The target is the 2'-5' RNA ligase from Flavobacterium.

Target sequence: MPSQNRYFIALIPPQEICEQVTVFKKDIAINYNSRKALRVIPHITLKTPFHLDEKEHDLLMQWFHNLSFSINKFELGLNGFGCFNNSKAPVIYVQPEYSAQLLSVQQSIIKQFSQAFPNTQIQFHDNDYHPHMTIGYRDLTYPEFEKAWSVYKNKPYKVQFEVQGIYLLQHDSKQWNIIAQHLLQE

Starting minibinder sequence: GLRRYAEFLLRFIEALAARDPSLAEDAAEARRVLRRFDEDPREAIRALRKILQRSLVKRFGAYAPPELWNEIDERFYAGATDAQIREFAKRFD

Structure prediction before any mutation:
């Protein structure tokens, strides 16, 4: 198989909020036996994972650096928890509040990505966007999901932060690492 | 590239339909989309993804989240065989 790198593009909250959300991920790991969410920093996905030939890495970095957006830094709220209640693929997440700016940034990224990498597939959810900040998934069994969700659905959590930019992440076979940042304008 | 991914999506839809007769029309629709692949490859892929999402929702009675789609796409990039696709499809019984 040709050598390929895996990436995704995300919004990442400030350190204080990352620490708070990581507490939820650790709770899910310790009390509900699901650890996969700990392999990545807390984030809201903007472009779902994609693969590129390792030879395209420098092209991707140049493209990411040269992204353009019509909007500036903006406020985003997180308010409580949500889930995808699926018996074979349950997900628990921190719920972002509605944000036209978030939707605009996401749509712009998908458009610019499609233009630059026309042979790389756009996933279904890139065009049917449901922003969320995952705290439990993949190795979360449905019985454990039901237990966790009974607690999380009424758990209070309400914060706001300024979205200062977007991040490019790359998988190193163990975890996802930030490899670039693109700052929005003031 | 794009044709291989479209064929993978069809094989997955067919693997689901083999286990669930209610998905027979979804599989037939997917085959029709692939037959016209060369007319508009990107639209063919968008259509196949919509069909697969619909098939998954029918199978679960619930939303098929992006995290599941990430697992599906991992199988494509790993070069999953028909047997591996069928084995993964059993997860949704």

All structures and effects described here come from computation, and none has been measured.

## Round 1: position 67

Changing binder glutamate 67 to asparagine lowers the predicted affinity. Glu67 lies against target Val91, His132 and Tyr137 and hydrogen-bonds to His132 and Thr134. Asparagine keeps only the Tyr137 contact, probably because it is too short to reach the same partners. The starting sequence remains the working design.

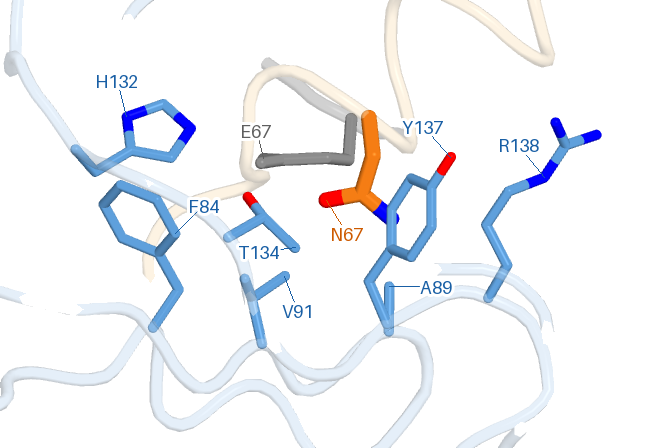
Binder glutamate 67 (gray) to asparagine (orange), with target residues in blue, including Val91, His132, Thr134 and Tyr137. Throughout, dashed lines are the polar contacts of just the one model drawn; the description keeps to bonds found in a majority of the models.

## Round 2: position 66

Proline 66 to asparagine is predicted to disfavor complex formation. At the start of binder helix 4, Pro66 rests against target Phe84, His125 and His132. Asparagine holds only His125, adding a backbone hydrogen bond that apparently cannot make up for the lost ring packing. Proline stays.

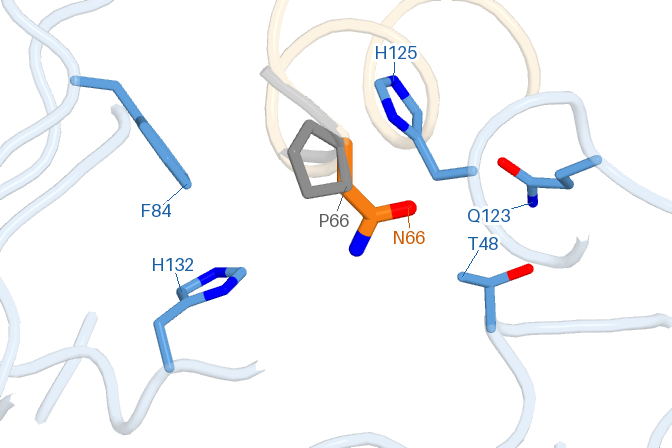
Proline 66 to asparagine, with target Phe84, His125 and His132.

## Round 3: positions 64 and 77

After alanine 64 to proline and tyrosine 77 to glycine, the binder is expected to bind far more loosely. In the loop before helix 4, the backbone of binder Ala64 hydrogen-bonds to target His125. Binder Tyr77, on helix 4, touches target His51 and hydrogen-bonds to Gln121. The variant cannot be placed reliably on the target, and this round alone cannot separate the two changes. Neither is kept.

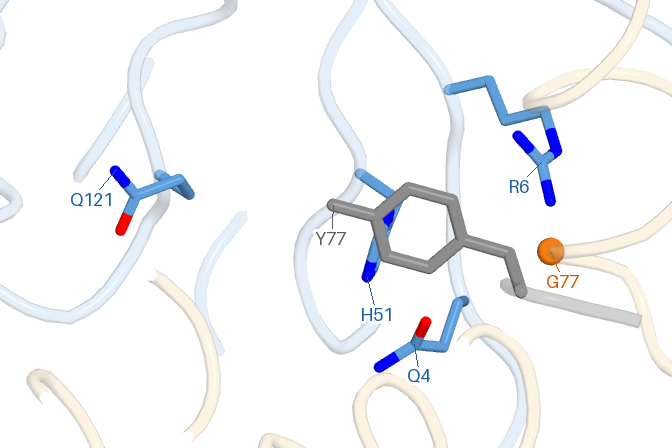
Tyrosine 77 to glycine, with target Gln4, Arg6, His51 and Gln121.

## Round 4: position 67

With glutamate 67 to isoleucine applied, modelled binding is greatly reduced. The binder adopts a different pose, with Ile67 against target Arg138. A hydrocarbon side chain cannot hydrogen-bond to target His132 and Thr134, but asparagine also loses those bonds and costs less, so isoleucine's shape may add to the penalty. Glutamate stays.

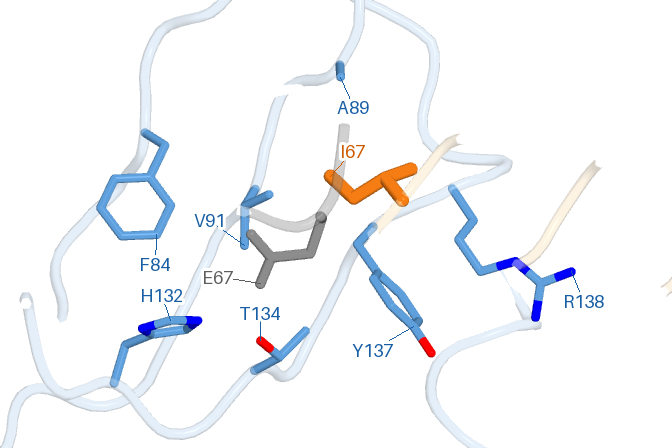
Glutamate 67 to isoleucine, with target His132, Thr134, Tyr137 and Arg138.

## Round 5: position 77

Introducing tyrosine 77 to glycine alone sharply lowers the predicted affinity. No dependable pose emerges, so this change could account for round 3 by itself, leaving proline at binder position 64 unjudged. Glycine removes the ring that meets target His51 and Gln121, and may also loosen helix 4. Tyrosine is retained.

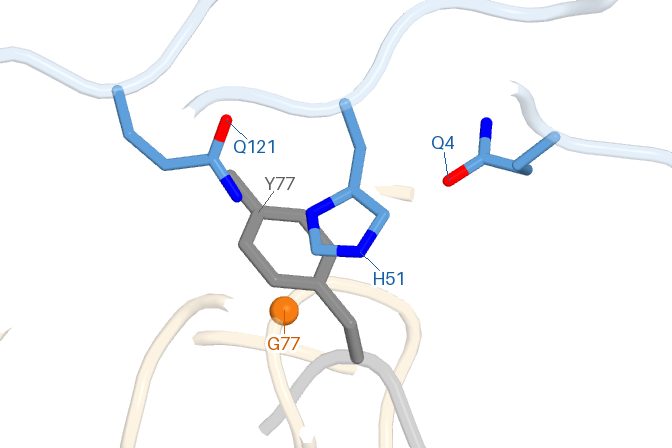
Tyrosine 77 to glycine, with target Gln4, His51 and Gln121.

## Round 6: position 68

Leucine 68 to aspartate is computed to disfavor complex formation strongly. Binder Leu68, on helix 4, covers target Ala89, whereas the variant has no well-defined placement. A plausible cause is that alanine's methyl group offers a carboxylate nothing in return for shedding water. The change is dropped.

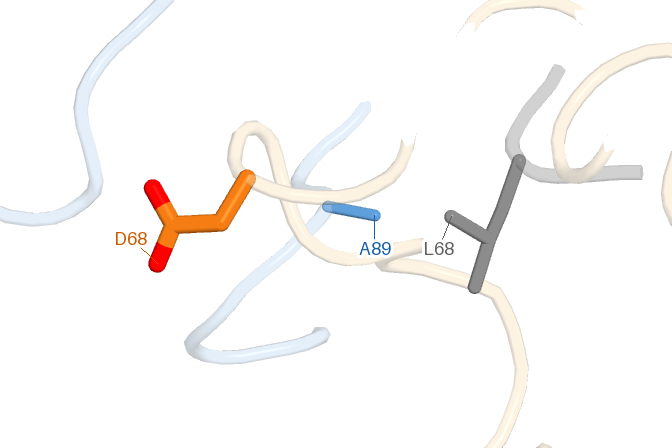
Leucine 68 to aspartate, overlaid on the working design's pose beside target Ala89.

## Round 7: positions 50 and 77

After lysine 50 to histidine and tyrosine 77 to glutamate, the binder is predicted to bind more loosely. Binder Lys50, on helix 3, only grazes target Phe124, and histidine makes no lasting contact. Binder Glu77 scarcely reaches target His51 and loses the bond to Gln121. Losing tyrosine seems the likelier cause, although the pair does not isolate it. Both changes are set aside.

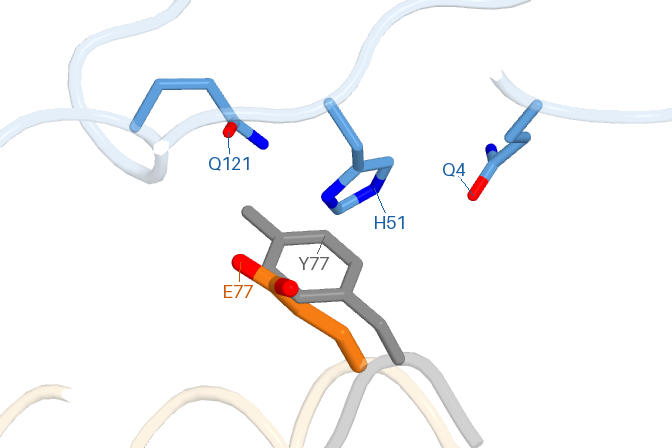
Tyrosine 77 to glutamate, with target Gln4, His51 and Gln121.

## Round 8: positions 60 and 77

With phenylalanine 60 to tryptophan and tyrosine 77 to alanine applied, predicted binding is much reduced. Binder Phe60, on helix 3, leans on target loop residues Asn86 and Lys88, but the variant's pose is too uncertain to show what tryptophan does there. Removing the binder's Tyr77 ring may be explanation enough. The working design is unchanged.

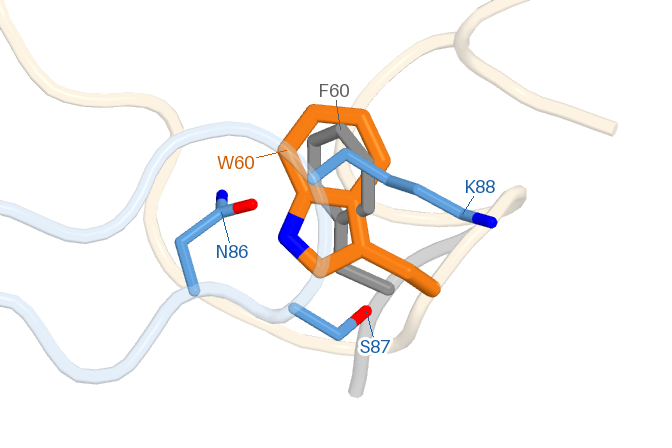
Phenylalanine 60 to tryptophan, with target Asn86, Ser87 and Lys88.

## Round 9: position 78

Changing alanine 78 to isoleucine keeps the computed affinity about the same. Neither side chain makes a persistent target contact from this part of helix 4, so the extra bulk seems to have little to act on. Elsewhere, binder Trp69 gains contact with target Gln123, while binder Leu2 leaves target Asn119. Alanine stays.

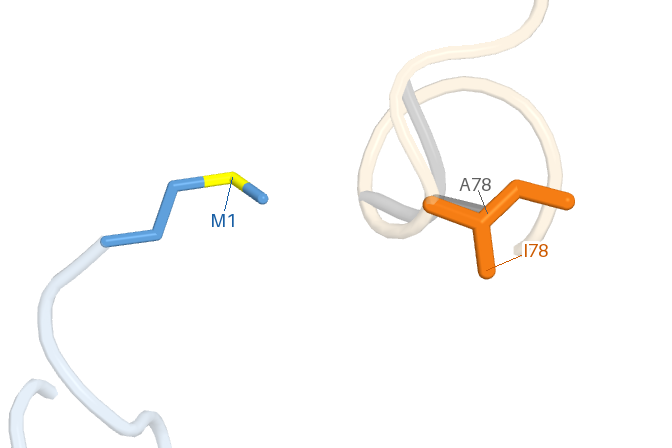
Alanine 78 to isoleucine, with target Met1.

## Round 10: position 63

Tyrosine 63 to proline is predicted to favor complex formation. This binder loop residue gives up packing against target Phe84 and His130 and a hydrogen bond to His125, but keeps its backbone bond to Asn86. Binder Phe92 also comes to rest on target Lys88. The contacts alone do not explain the gain; proline may stiffen the loop in a shape suited to the target. Pro63 enters the working design.

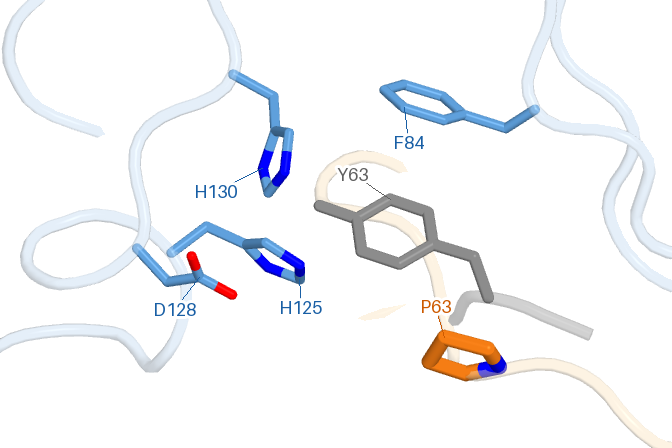
Tyrosine 63 to proline, with target Phe84, His125, Asp128 and His130.

## Round 11: positions 4 and 60

After arginine 4 to alanine and phenylalanine 60 to threonine, the binder is expected to bind tighter. Position 4, on helix 1, has no stable target contact before or after. Binder Thr60 preserves the packing against target Asn86 and Lys88, adding a hydrogen bond to Asn86 and backbone bonds with Ser87. The backbones of binder Ala62 and Ala64 also gain bonds to target Asn86 and His125, respectively. A small polar residue plausibly fits this polar loop better than a phenyl ring, though neither change is tested alone. Both carry forward.

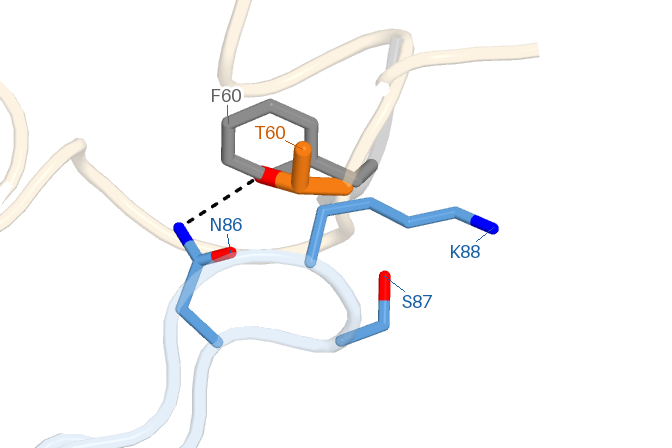
Phenylalanine 60 to threonine, with target Asn86, Ser87 and Lys88.

## Round 12: position 67

With glutamate 67 to valine applied, computed binding is reduced. Valine touches target Tyr137 and Arg138 but loses Val91 and the bonds to His132 and Thr134. Binder Ala64 and Pro66 also lose their contacts with target His125. Every replacement tried for Glu67 forfeits its hydrogen bonds, suggesting that both its reach and its carboxylate matter. Glutamate is retained.

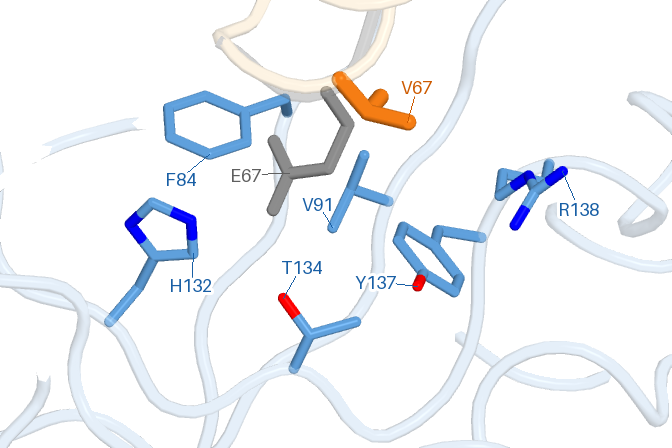
Glutamate 67 to valine, with target Val91, His132, Thr134, Tyr137 and Arg138.

## Round 13: position 42

Introducing arginine 42 to phenylalanine greatly lowers the predicted affinity. From helix 3, binder Arg42 hydrogen-bonds to the backbone of target Pro118. A phenyl ring has no donor for a backbone carbonyl, which may be why the variant finds no reliable placement. Arginine stays.

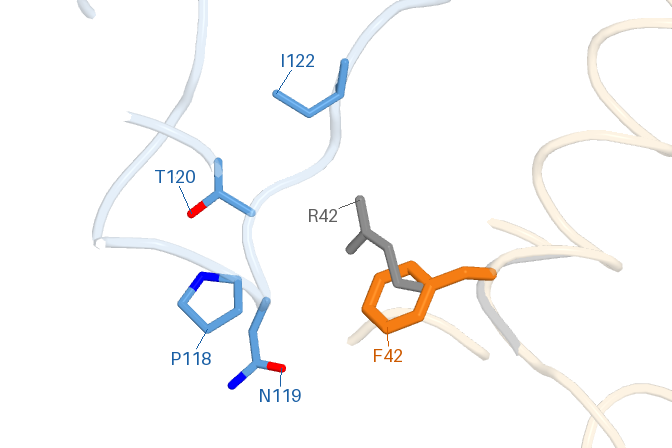
Arginine 42 to phenylalanine, overlaid on the working design's pose with target Pro118, Asn119, Thr120 and Ile122.

## Round 14: positions 60 and 74

Threonine 60 to lysine together with glutamate 74 to leucine is predicted to disfavor complex formation strongly. The variant's pose is unresolved. Leucine cannot form the salt bridges that binder Glu74, on helix 4, makes with target Arg6 and Arg138. Lysine replaces the threonine bonded to target Asn86 and would bring positive charge near target Lys88. Either change could be responsible, and neither is kept.

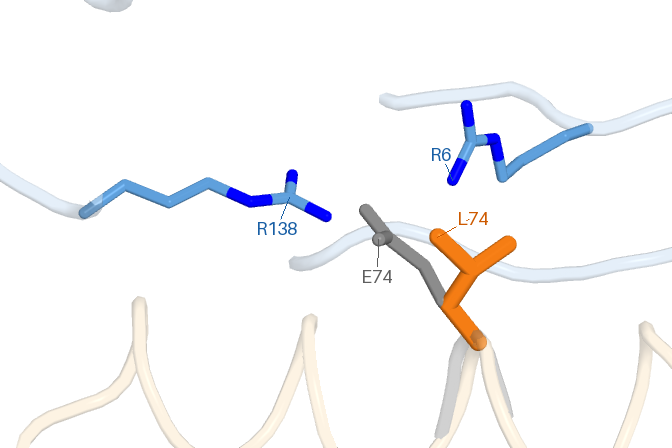
Glutamate 74 to leucine, overlaid on the working design's pose with target Arg6 and Arg138.

## Round 15: positions 5 and 68

After tyrosine 5 to asparagine and leucine 68 to lysine, the binder is expected to bind much more loosely. In the working design, Tyr5 on helix 1 meets target Gln121 and binder Leu68 meets target Ala89; the variant gives no trustworthy pose to compare. As in round 6, a charge at position 68 is a suspect, but the paired change leaves that open. Both are dropped.

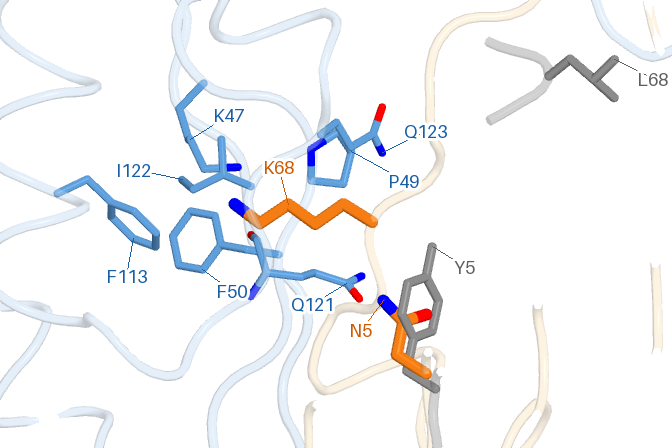
Leucine 68 to lysine and tyrosine 5 to asparagine, overlaid on the working design's pose with target residues including Pro49, Phe50, Gln121 and Gln123.

## Round 16: position 49

With arginine 49 to glutamine applied, predicted binding is enhanced. In the working design, Arg49 on helix 3 simply rests against target Gln123. Glutamine instead hydrogen-bonds to the backbone of target Ile122 and lies against Phe124, so the shorter, neutral amide may fit this stretch better. Binder Leu2 gains contacts with target Asn119 and Gln121, and binder Arg42 bonds to the backbone of target Phe117. Binder Thr60 loses some contact with target Asn86 and Ser87, and binder Glu71 loses its salt bridge to target Arg138. Gln49 joins the working design.

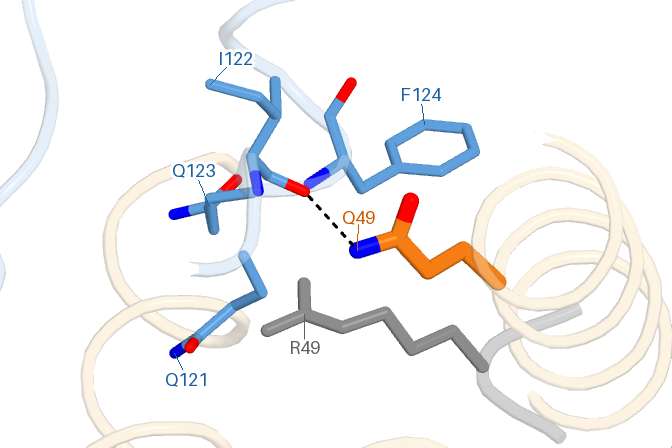
Arginine 49 to glutamine, with target Gln121, Ile122, Gln123 and Phe124.

## Round 17: position 5

Changing tyrosine 5 to asparagine alone keeps the predicted affinity about level. Asparagine still touches target Gln121 and adds a hydrogen bond to it, while binder Tyr77 loses contact with target Phe50. This tolerance points to binder Lys68 as the main problem in round 15, although the working design has since changed at position 49. Tyrosine stays.

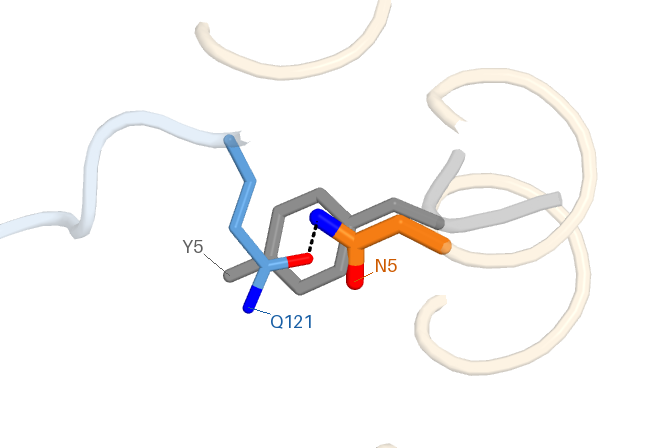
Tyrosine 5 to asparagine, with target Gln121.

## Round 18: position 53

Glutamine 53 to methionine is computed to leave complex formation essentially unaffected. Both side chains reach from binder helix 3 to lie against target Phe124, suggesting that their similar length matters more than their polarity. Glutamine is retained.

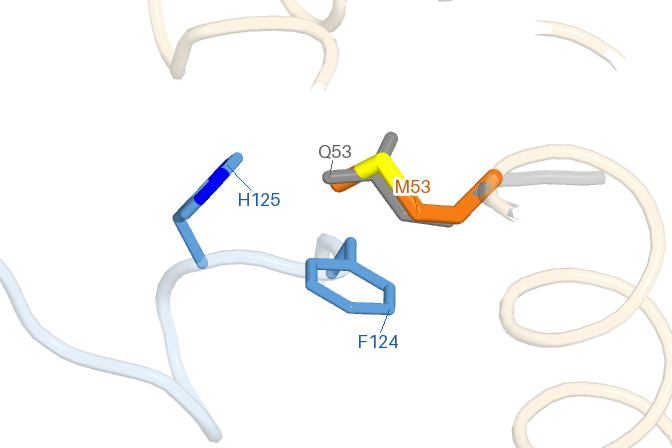
Glutamine 53 to methionine, with target Phe124 and His125.

## The top-ranked design

Best sequence of the series: GLRAYAEFLLRFIEALAARDPSLAEDAAEARRVLRRFDEDPREAIRALQKILQRSLVKRTGAPAPPELWNEIDERFYAGATDAQIREFAKRFD

This design carries arginine 4 to alanine, arginine 49 to glutamine, phenylalanine 60 to threonine and tyrosine 63 to proline. It ranks far above the start, and its interface is predicted with confidence.

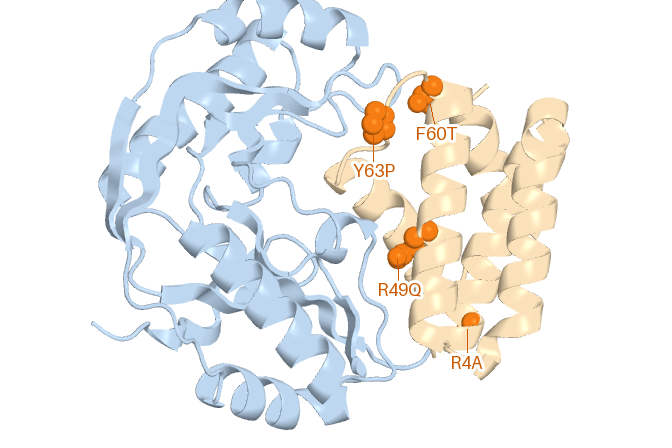
The whole final complex, with the target pale blue, the binder pale orange and the side chains that differ from the start as orange spheres.

## What the target wants from a binder

The predictions favor an interface built around binder helix 4. They prefer proline at 66 against target Phe84, His125 and His132, and glutamate at 67 to bond with target His132 and Thr134. Nonpolar leucine at 68 suits target Ala89, and tyrosine at 77 spans target Phe50, His51 and Gln121. Glutamate at 74 complements target Arg138, though its contribution is not isolated.

On helix 3, the predictions favor hydrogen-bond donors facing the target's backbone: arginine at 42 for the loop around target Pro118, and glutamine at 49 for target Ile122. Beside target Asn86, they prefer compact residues, namely proline at 63 and probably threonine at 60, which is only introduced alongside alanine at 4. Binder positions 5, 53 and 78 tolerate the replacements tried.

The changes to avoid, by these predictions, are shorter or nonpolar side chains at 67, asparagine at 66, a charge at 68, loss of the tyrosine at 77 and a phenyl ring in place of the arginine at 42.